Side-chain swaps in a nanobody against an HU family protein

A glutamate projects from a helix of the target, an HU family DNA-binding protein from Candidatus Midichloriaceae, and the nanobody's CDR1 and CDR2 gather around it. All structures and binding outcomes here are computed, not measured.

Target sequence: MNKSDFVDGLSKELGKSKAETARLLDSVLKHVVNTVTQNDELQFIGFGTFKKKDIAERKVRTPKGTVAKVRAQKRISFTVGKEFKRIVNGE

Starting nanobody: QVQLVESGGGLVQAGDSLTLSCAASGRTEDIYYMGWFRQHPGKEREFVASINWISGSTYYADSVKGRFTISRDDVKNMVYLQMNSLKPEDTAVYYCAALVPTDKTRLLSFKRYWGQGTQVTVSS

Predicted starting complex, target first:
Amino acid sequence: MNKSDFVDGLSKELGKSKAETARLLDSVLKHVVNTVTQNDELQFIGFGTFKKKDIAERKVRTPKGTVAKVRAQKRISFTVGKEFKRIVNGE
Amino acid sequence: QVQLVESGGGLVQAGDSLTLSCAASGRTEDIYYMGWFRQHPGKEREFVASINWISGSTYYADSVKGRFTISRDDVKNMVYLQMNSLKPEDTAVYYCAALVPTDKTRLLSFKRYWGQGTQVTVSS
């Protein structure tokens, strides 16, 4: 299932056009990204939690024996909520 | 509370057709999905087919696509499974299921209700 198939089903459920539904979905996903950019955590109870962790710059020795930098970056993770797991497992 | 009662199971020959029925009663006004699962001997329940109660959209497991058809009667609160071109591997206990929100203000606040099951046996 891709985004188009997802929007098709959702638009029928909402009673909205596919175009309007796609715009709403895009807005939701953009807001999730912006929220995690500005905060370390975004929790949707029952669904799951987005988390951001800072990973410091580090130096590693390459297989050729030289030293390379791995730049500082952010690690984004998602932990699935209990109700999500329960429903998917048919409970 | 929602109560589900399946009917229509039985013994048939390979290639035969069979229609299962499920009657929903109780607090049925907020049903989100209804559908069918099946349990083969010694195995876990597996998804067969579902219908979104709001949109009427239908979904099928790959193993039954093109052979099985799910449908509904909104007035009687019935869901049906038309099973065509039955195979011995379709032998299972078939369960009706309903997914119902318990708290509309909370995300994924659902309860799944099950019927007691109906046996379908397909002999070769």

Numbering runs sequentially along each chain, with no antibody scheme. The glutamate is target E13, while CDR3 covers target F47, E83, F84, R86, I87 and G90. Every swap is in the nanobody and is made on the baseline, the best design so far.

We begin with I54->K and L107->V. I54 in CDR2 rests against target E13, and L107 in CDR3 against target F47. Together the swaps tend to worsen predicted binding. K54 only grazes E13 despite its opposite charge, V107 still meets F47, and binder L108 adds contact with target G46. Looser packing may be responsible, but neither swap is tested alone.

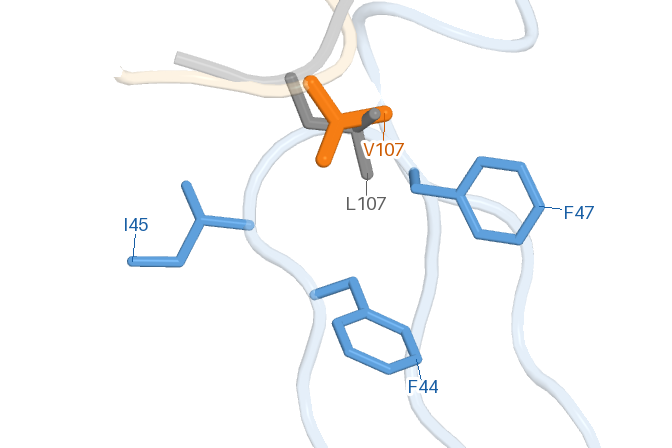
L107->V beside target F44, I45 and F47, with the old side chain gray, the new one orange and target residues blue. Throughout, dashed lines are the polar contacts of just the one model drawn; a bond that most other predictions lack is treated as absent in the text.

N52->K replaces a CDR2 asparagine that hydrogen-bonds to target E13. The mutant is expected to bind far less avidly than the baseline. It cannot be placed reliably on the target. Lysine is probably too long for this spot, however attractive its charge.

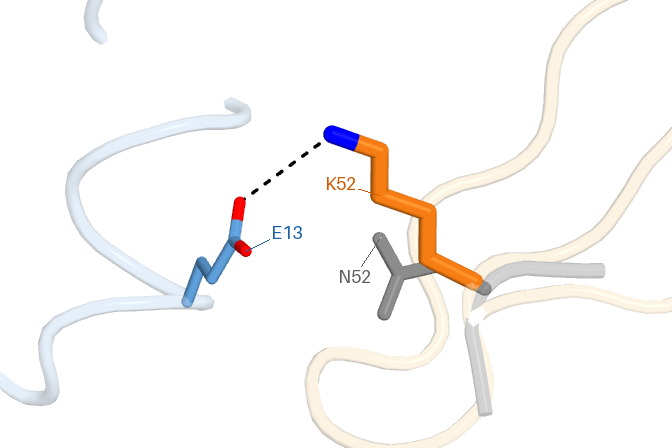
N52->K beside target E13.

L108->T and F110->W come together in CDR3. L108 nestles among target F47, E83, F84 and I87, while F110 touches I87 and makes a backbone hydrogen bond to target R86. Next to the baseline, this variant is predicted to bind far worse. No dependable complex emerges. Threonine may underfill the hydrophobic patch, or tryptophan may crowd it.

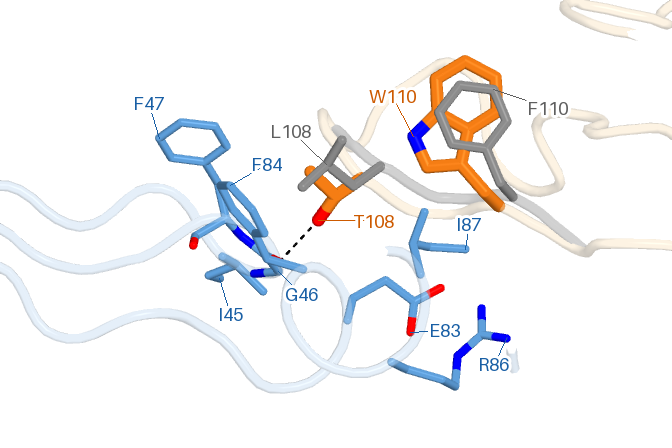
L108->T and F110->W with target F47, E83, F84, R86 and I87.

Consider Y32->K, at a CDR1 tyrosine that lies against target E13 and hydrogen-bonds to it. The swap tends to worsen predicted binding. The binding geometry becomes uncertain, and a positive charge apparently cannot stand in for the ring and its hydroxyl.

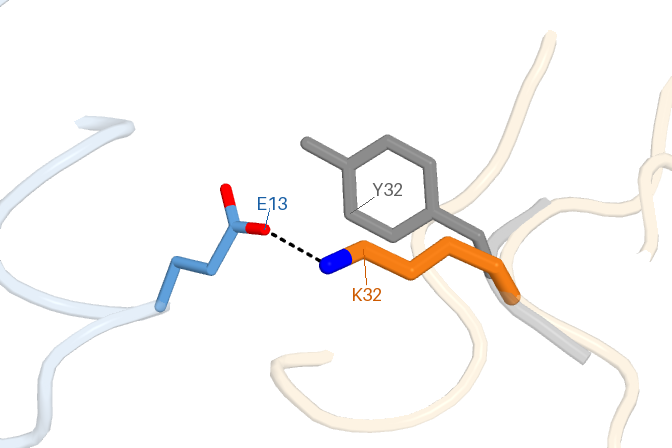
Y32->K beside target E13.

R112->W changes a CDR3 arginine that touches target G90 and hydrogen-bonds to the target backbone at I87 and G90. By prediction, the mutant should bind more avidly, and it becomes the baseline. W112 keeps the bond to I87 and lies across I87, G90 and E91. Binder W114 gains a hydrogen bond to the G90 backbone, although L107 eases off target F47. The broad indole probably covers this helix end and loop better than a slender arginine.

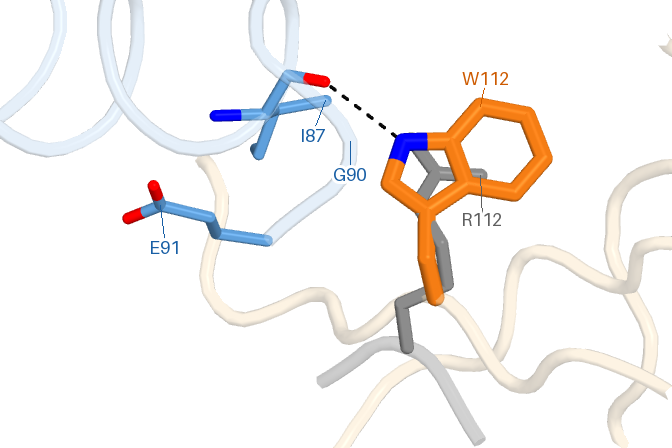
R112->W with target I87, G90 and E91.

L108->F puts a ring in place of the leucine seated among target F47, E83, F84 and I87. Next to the baseline, the variant is modelled as binding worse. F108 touches target G46 and F47 but loses the helix residues, suggesting that shape matters here as well as hydrophobicity.

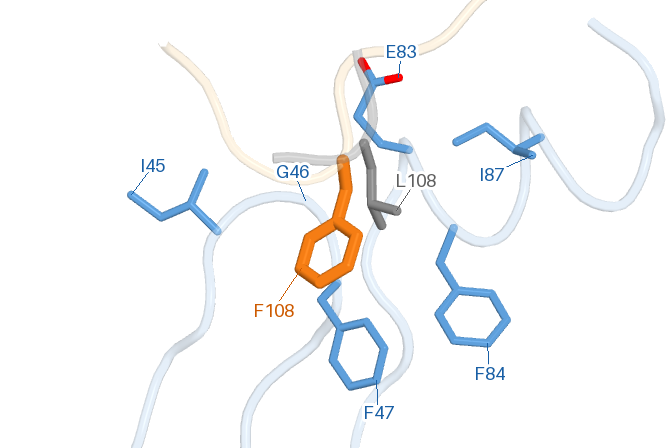
L108->F with target G46, F47, E83, F84 and I87.

Take N52->Y, at the asparagine bonded to target E13. It tends to worsen predicted binding greatly. Y52 leans on E13 without a hydrogen bond, and binder Y32 and I54 lose their packing there. New contacts from binder S55 to E13 and L107 to target F47 do not compensate. The ring seems to displace its neighbours.

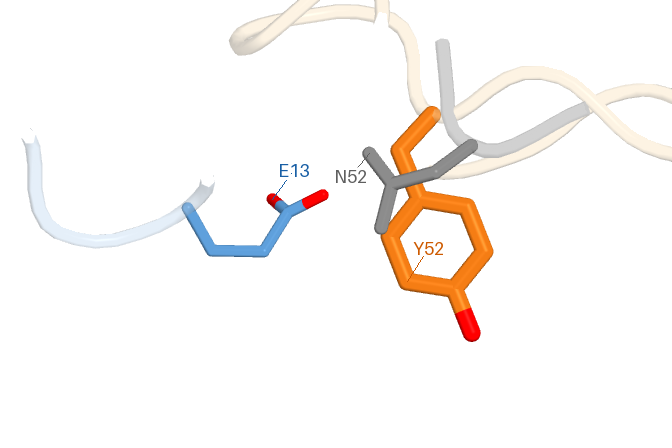
N52->Y beside target E13.

Y32->L exchanges the tyrosine that packs and hydrogen-bonds at target E13 for an aliphatic residue. This mutant is expected to bind far less avidly than the baseline. There is no trustworthy arrangement to inspect, but leucine offers a carboxylate no polar partner, which may explain the loss.

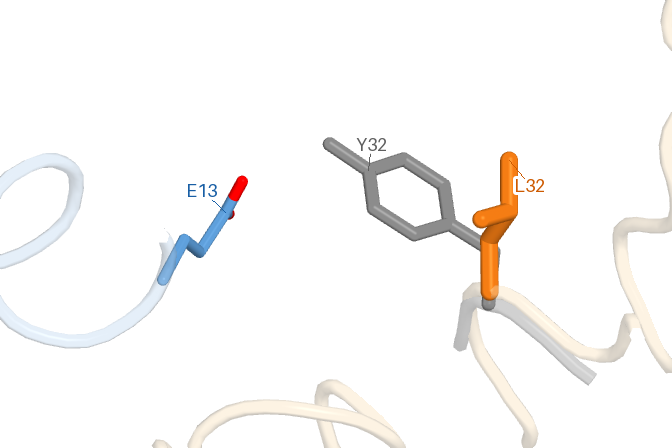
Y32->L beside target E13.

The next design combines L107->F and F110->Q. In the baseline, L107 just brushes target F44, I45 and F47, and F110 rests on target I87. The variant's computed binding is far worse, and its placement is unresolved. Both designs that replace F110 fare badly, hinting that its ring matters, but each carries another swap.

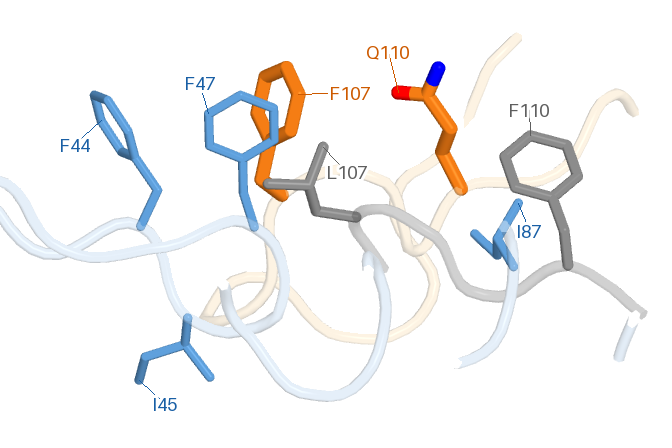
L107->F and F110->Q with target F44, I45, F47 and I87.

Consider T102->I with S109->G, at CDR3 positions that make no consistent contact with the target. The pair tends to improve predicted binding, and both join the baseline. Neither new residue engages the target steadily, so contacts do not explain the gain. A change in loop conformation is possible, from either swap or both.

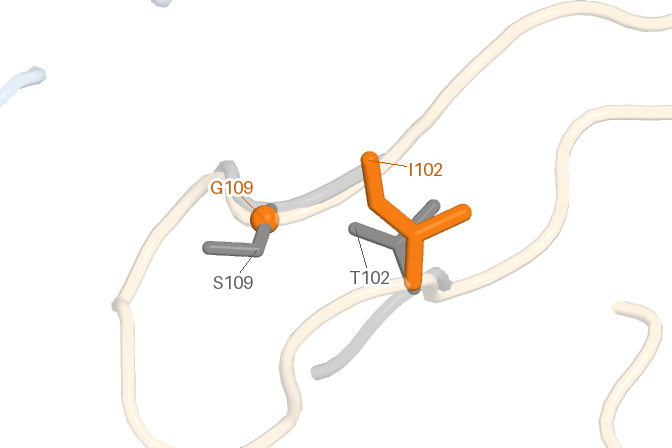
T102->I and S109->G, with no target residue near enough to draw.

P101->R alters another CDR3 residue without a lasting target contact. The mutant is expected to bind more avidly than the baseline and is carried forward. R101 finds no regular partner either. Removing proline's backbone constraint might help the loop settle, but the contacts give no answer.

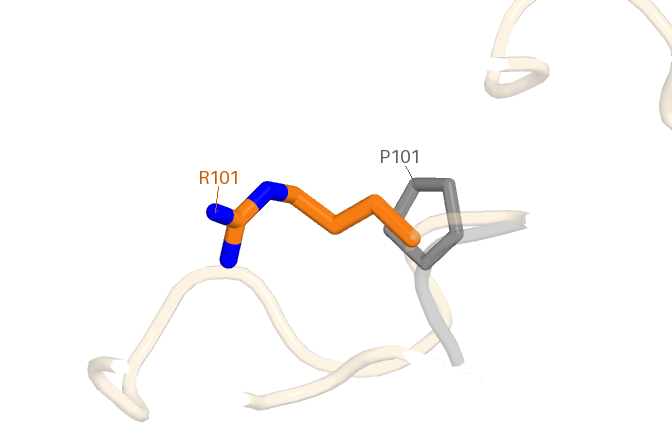
P101->R, with no target residue near enough to draw.

L108->E brings a charge to the leucine's place among target F47, E83, F84 and I87. Next to the baseline, this variant is predicted to bind far worse. E108 touches target G46 and E83 and makes a backbone hydrogen bond to R86, while binder Y59 reaches target M1. Position 108 loses its hydrophobic partners, probably because a carboxylate is costly to bury, especially beside E83.

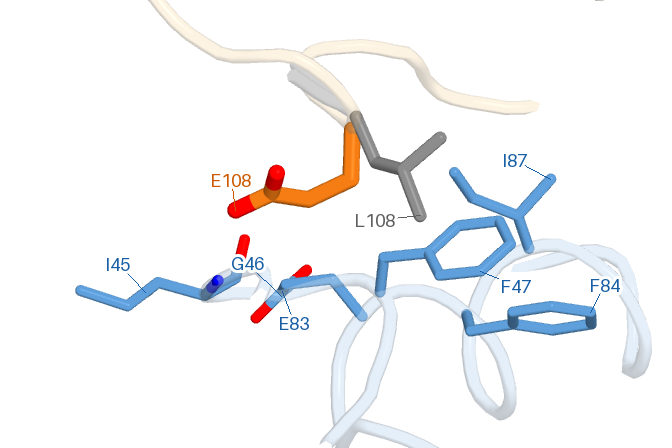
L108->E with target G46, F47, E83, F84 and I87.

Now take Y32->E, again at the tyrosine hydrogen-bonded to target E13. It tends to weaken modelled binding severely. The bond and the packing disappear, and E32 sits close to E13, where the like charges presumably repel.

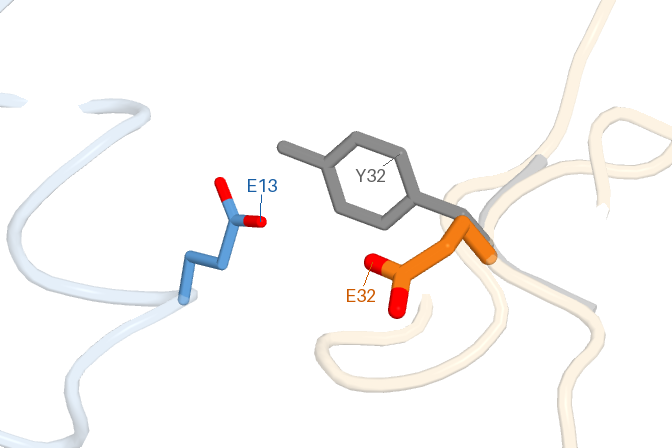
Y32->E beside target E13.

S55->V replaces a CDR2 serine lying against target K12. The mutant is expected to bind less avidly than the baseline. V55 touches both K12 and E13, but binder I54 loses its hold on E13. A branched, nonpolar side chain may disturb the fit around the glutamate.

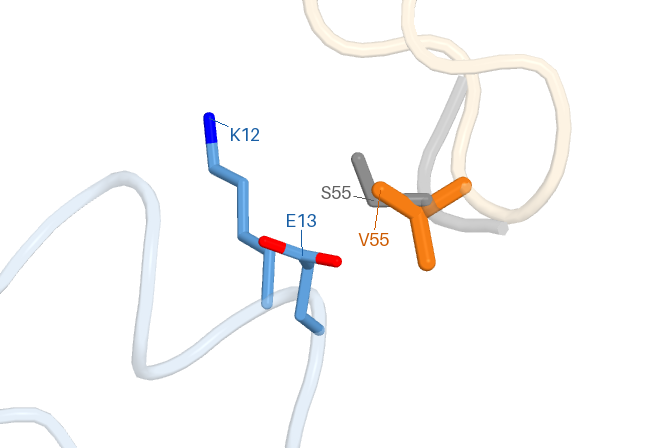
S55->V with target K12 and E13.

R101->P and W112->R restore two starting residues. R101 has no steady partner, whereas W112 covers target I87, G90 and E91 and hydrogen-bonds to the I87 backbone, with a main-chain bond to E91 as well. Next to the baseline, the variant is predicted to bind worse. R112 keeps those bonds but packs only against G90, and binder L99 loses contact with I87. This agrees with the earlier separate gains, though the loss cannot be divided between the swaps.

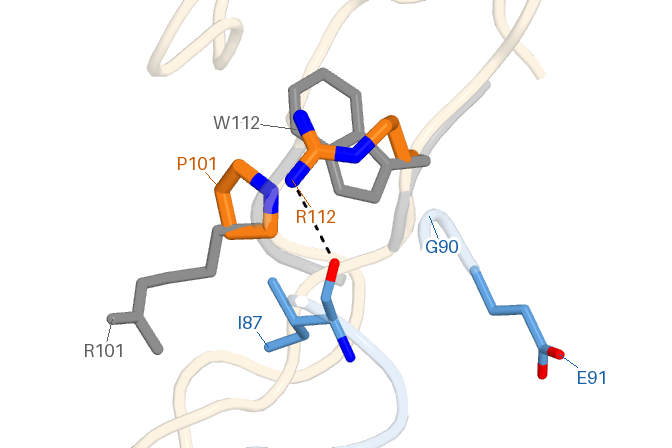
W112->R and R101->P with target I87, G90 and E91.

Consider W112->H, which sets a smaller ring where the indole covers target I87, G90 and E91. It tends to leave predicted binding about where it was, and the baseline keeps tryptophan. H112 preserves the same packing partners and hydrogen bonds, though binder L108 slips off I87. A flat ring of either size seems sufficient.

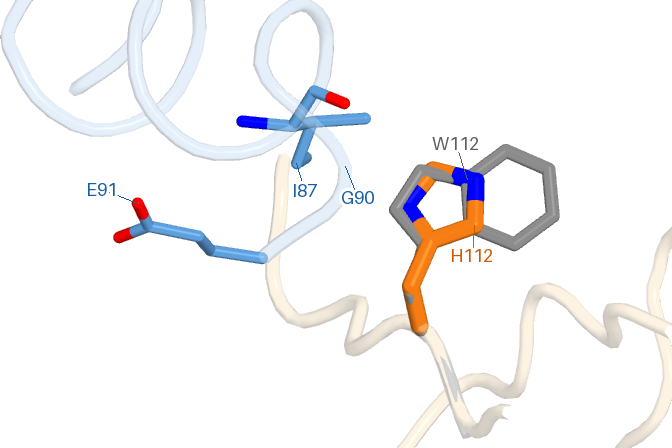
W112->H with target I87, G90 and E91.

K111->R changes a CDR3 lysine that only skims target R86 and E91. By prediction, the mutant should bind much as the baseline does, and it is not kept. R111 sits near the like-charged R86, and binder L108 loses contact with target I87, with no evident net cost. The position is probably peripheral.

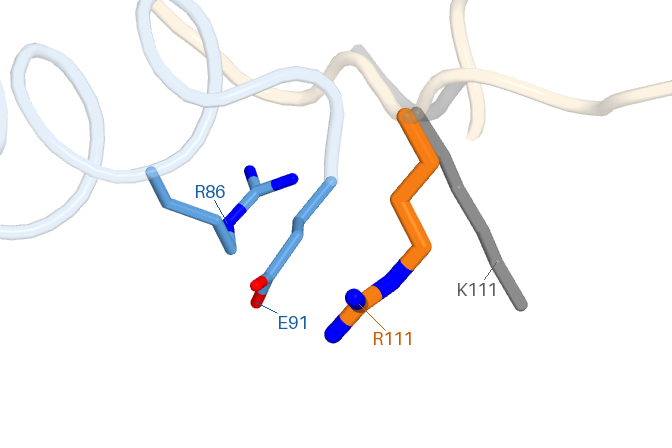
K111->R with target R86 and E91.

S57->R lengthens a CDR2 residue in glancing contact with target K12. Next to the baseline, the variant is predicted to bind about equally well, so serine stays. R57 forms a salt bridge with target D8, lies against D8 and G9, and hydrogen-bonds to the D5 backbone. Its nearness to the positive K12, and lost packing between binder L108 and target I87, may cancel those gains.

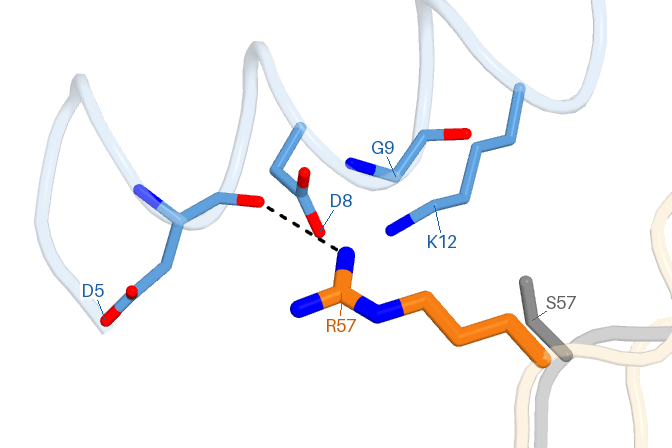
S57->R with target D5, D8, G9 and K12.

Take N52->Y with K111->E, changing the asparagine bonded to target E13 and the lysine that skims target R86 and E91. The pair tends to worsen predicted binding greatly. Y52 touches E13 without the hydrogen bond, and E111 merely grazes R86. Binder I54 loses its packing against E13, as do L108 and W112 against target I87. N52->Y was very damaging alone and could account for this, leaving the effect of K111->E unknown.

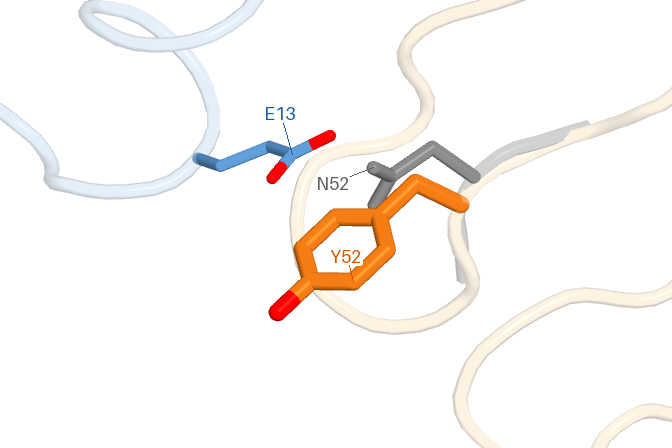
N52->Y beside target E13.

The best design overall carries P101->R, T102->I, S109->G and R112->W. It is predicted to bind far better than the start, with moderate confidence in the modelled interface. In that model, binder L107 rests against target F47, and binder R106 forms a salt bridge with target E83 while lying near the like-charged R86.

Final nanobody: QVQLVESGGGLVQAGDSLTLSCAASGRTEDIYYMGWFRQHPGKEREFVASINWISGSTYYADSVKGRFTISRDDVKNMVYLQMNSLKPEDTAVYYCAALVRIDKTRLLGFKWYWGQGTQVTVSS

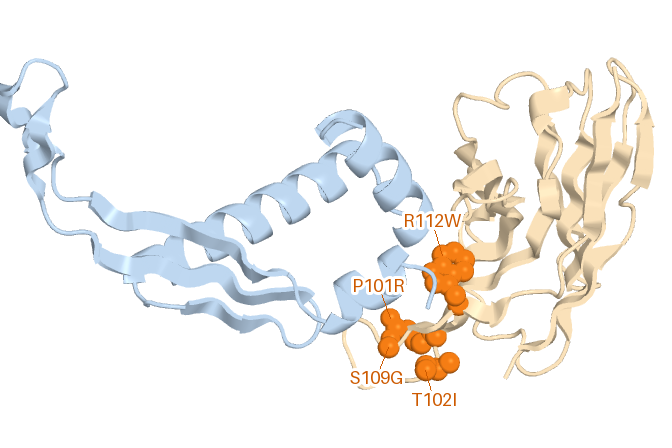
The final complex, with the target pale blue, the nanobody pale orange and side chains that differ from the start as orange spheres.

Around target E13, the predictions favor neutral, well-fitted hydrogen-bonding side chains, the binder's Y32 and N52, with I54 and a small S55 alongside. On the patch formed by target F47, F84 and I87, they favor leucine at 108, probably supported by L107 and F110. Over target I87, G90 and E91, they favor a flat ring at 112, either tryptophan or histidine. They also prefer R101 and the I102 and G109 pair in CDR3, for reasons the contacts do not reveal, while arginine at 57 or 111 brings no clear benefit. They argue against chasing E13 with lysine, putting leucine or an acid at 32, enlarging 52 or 55, and giving 108 a ring or a negative charge.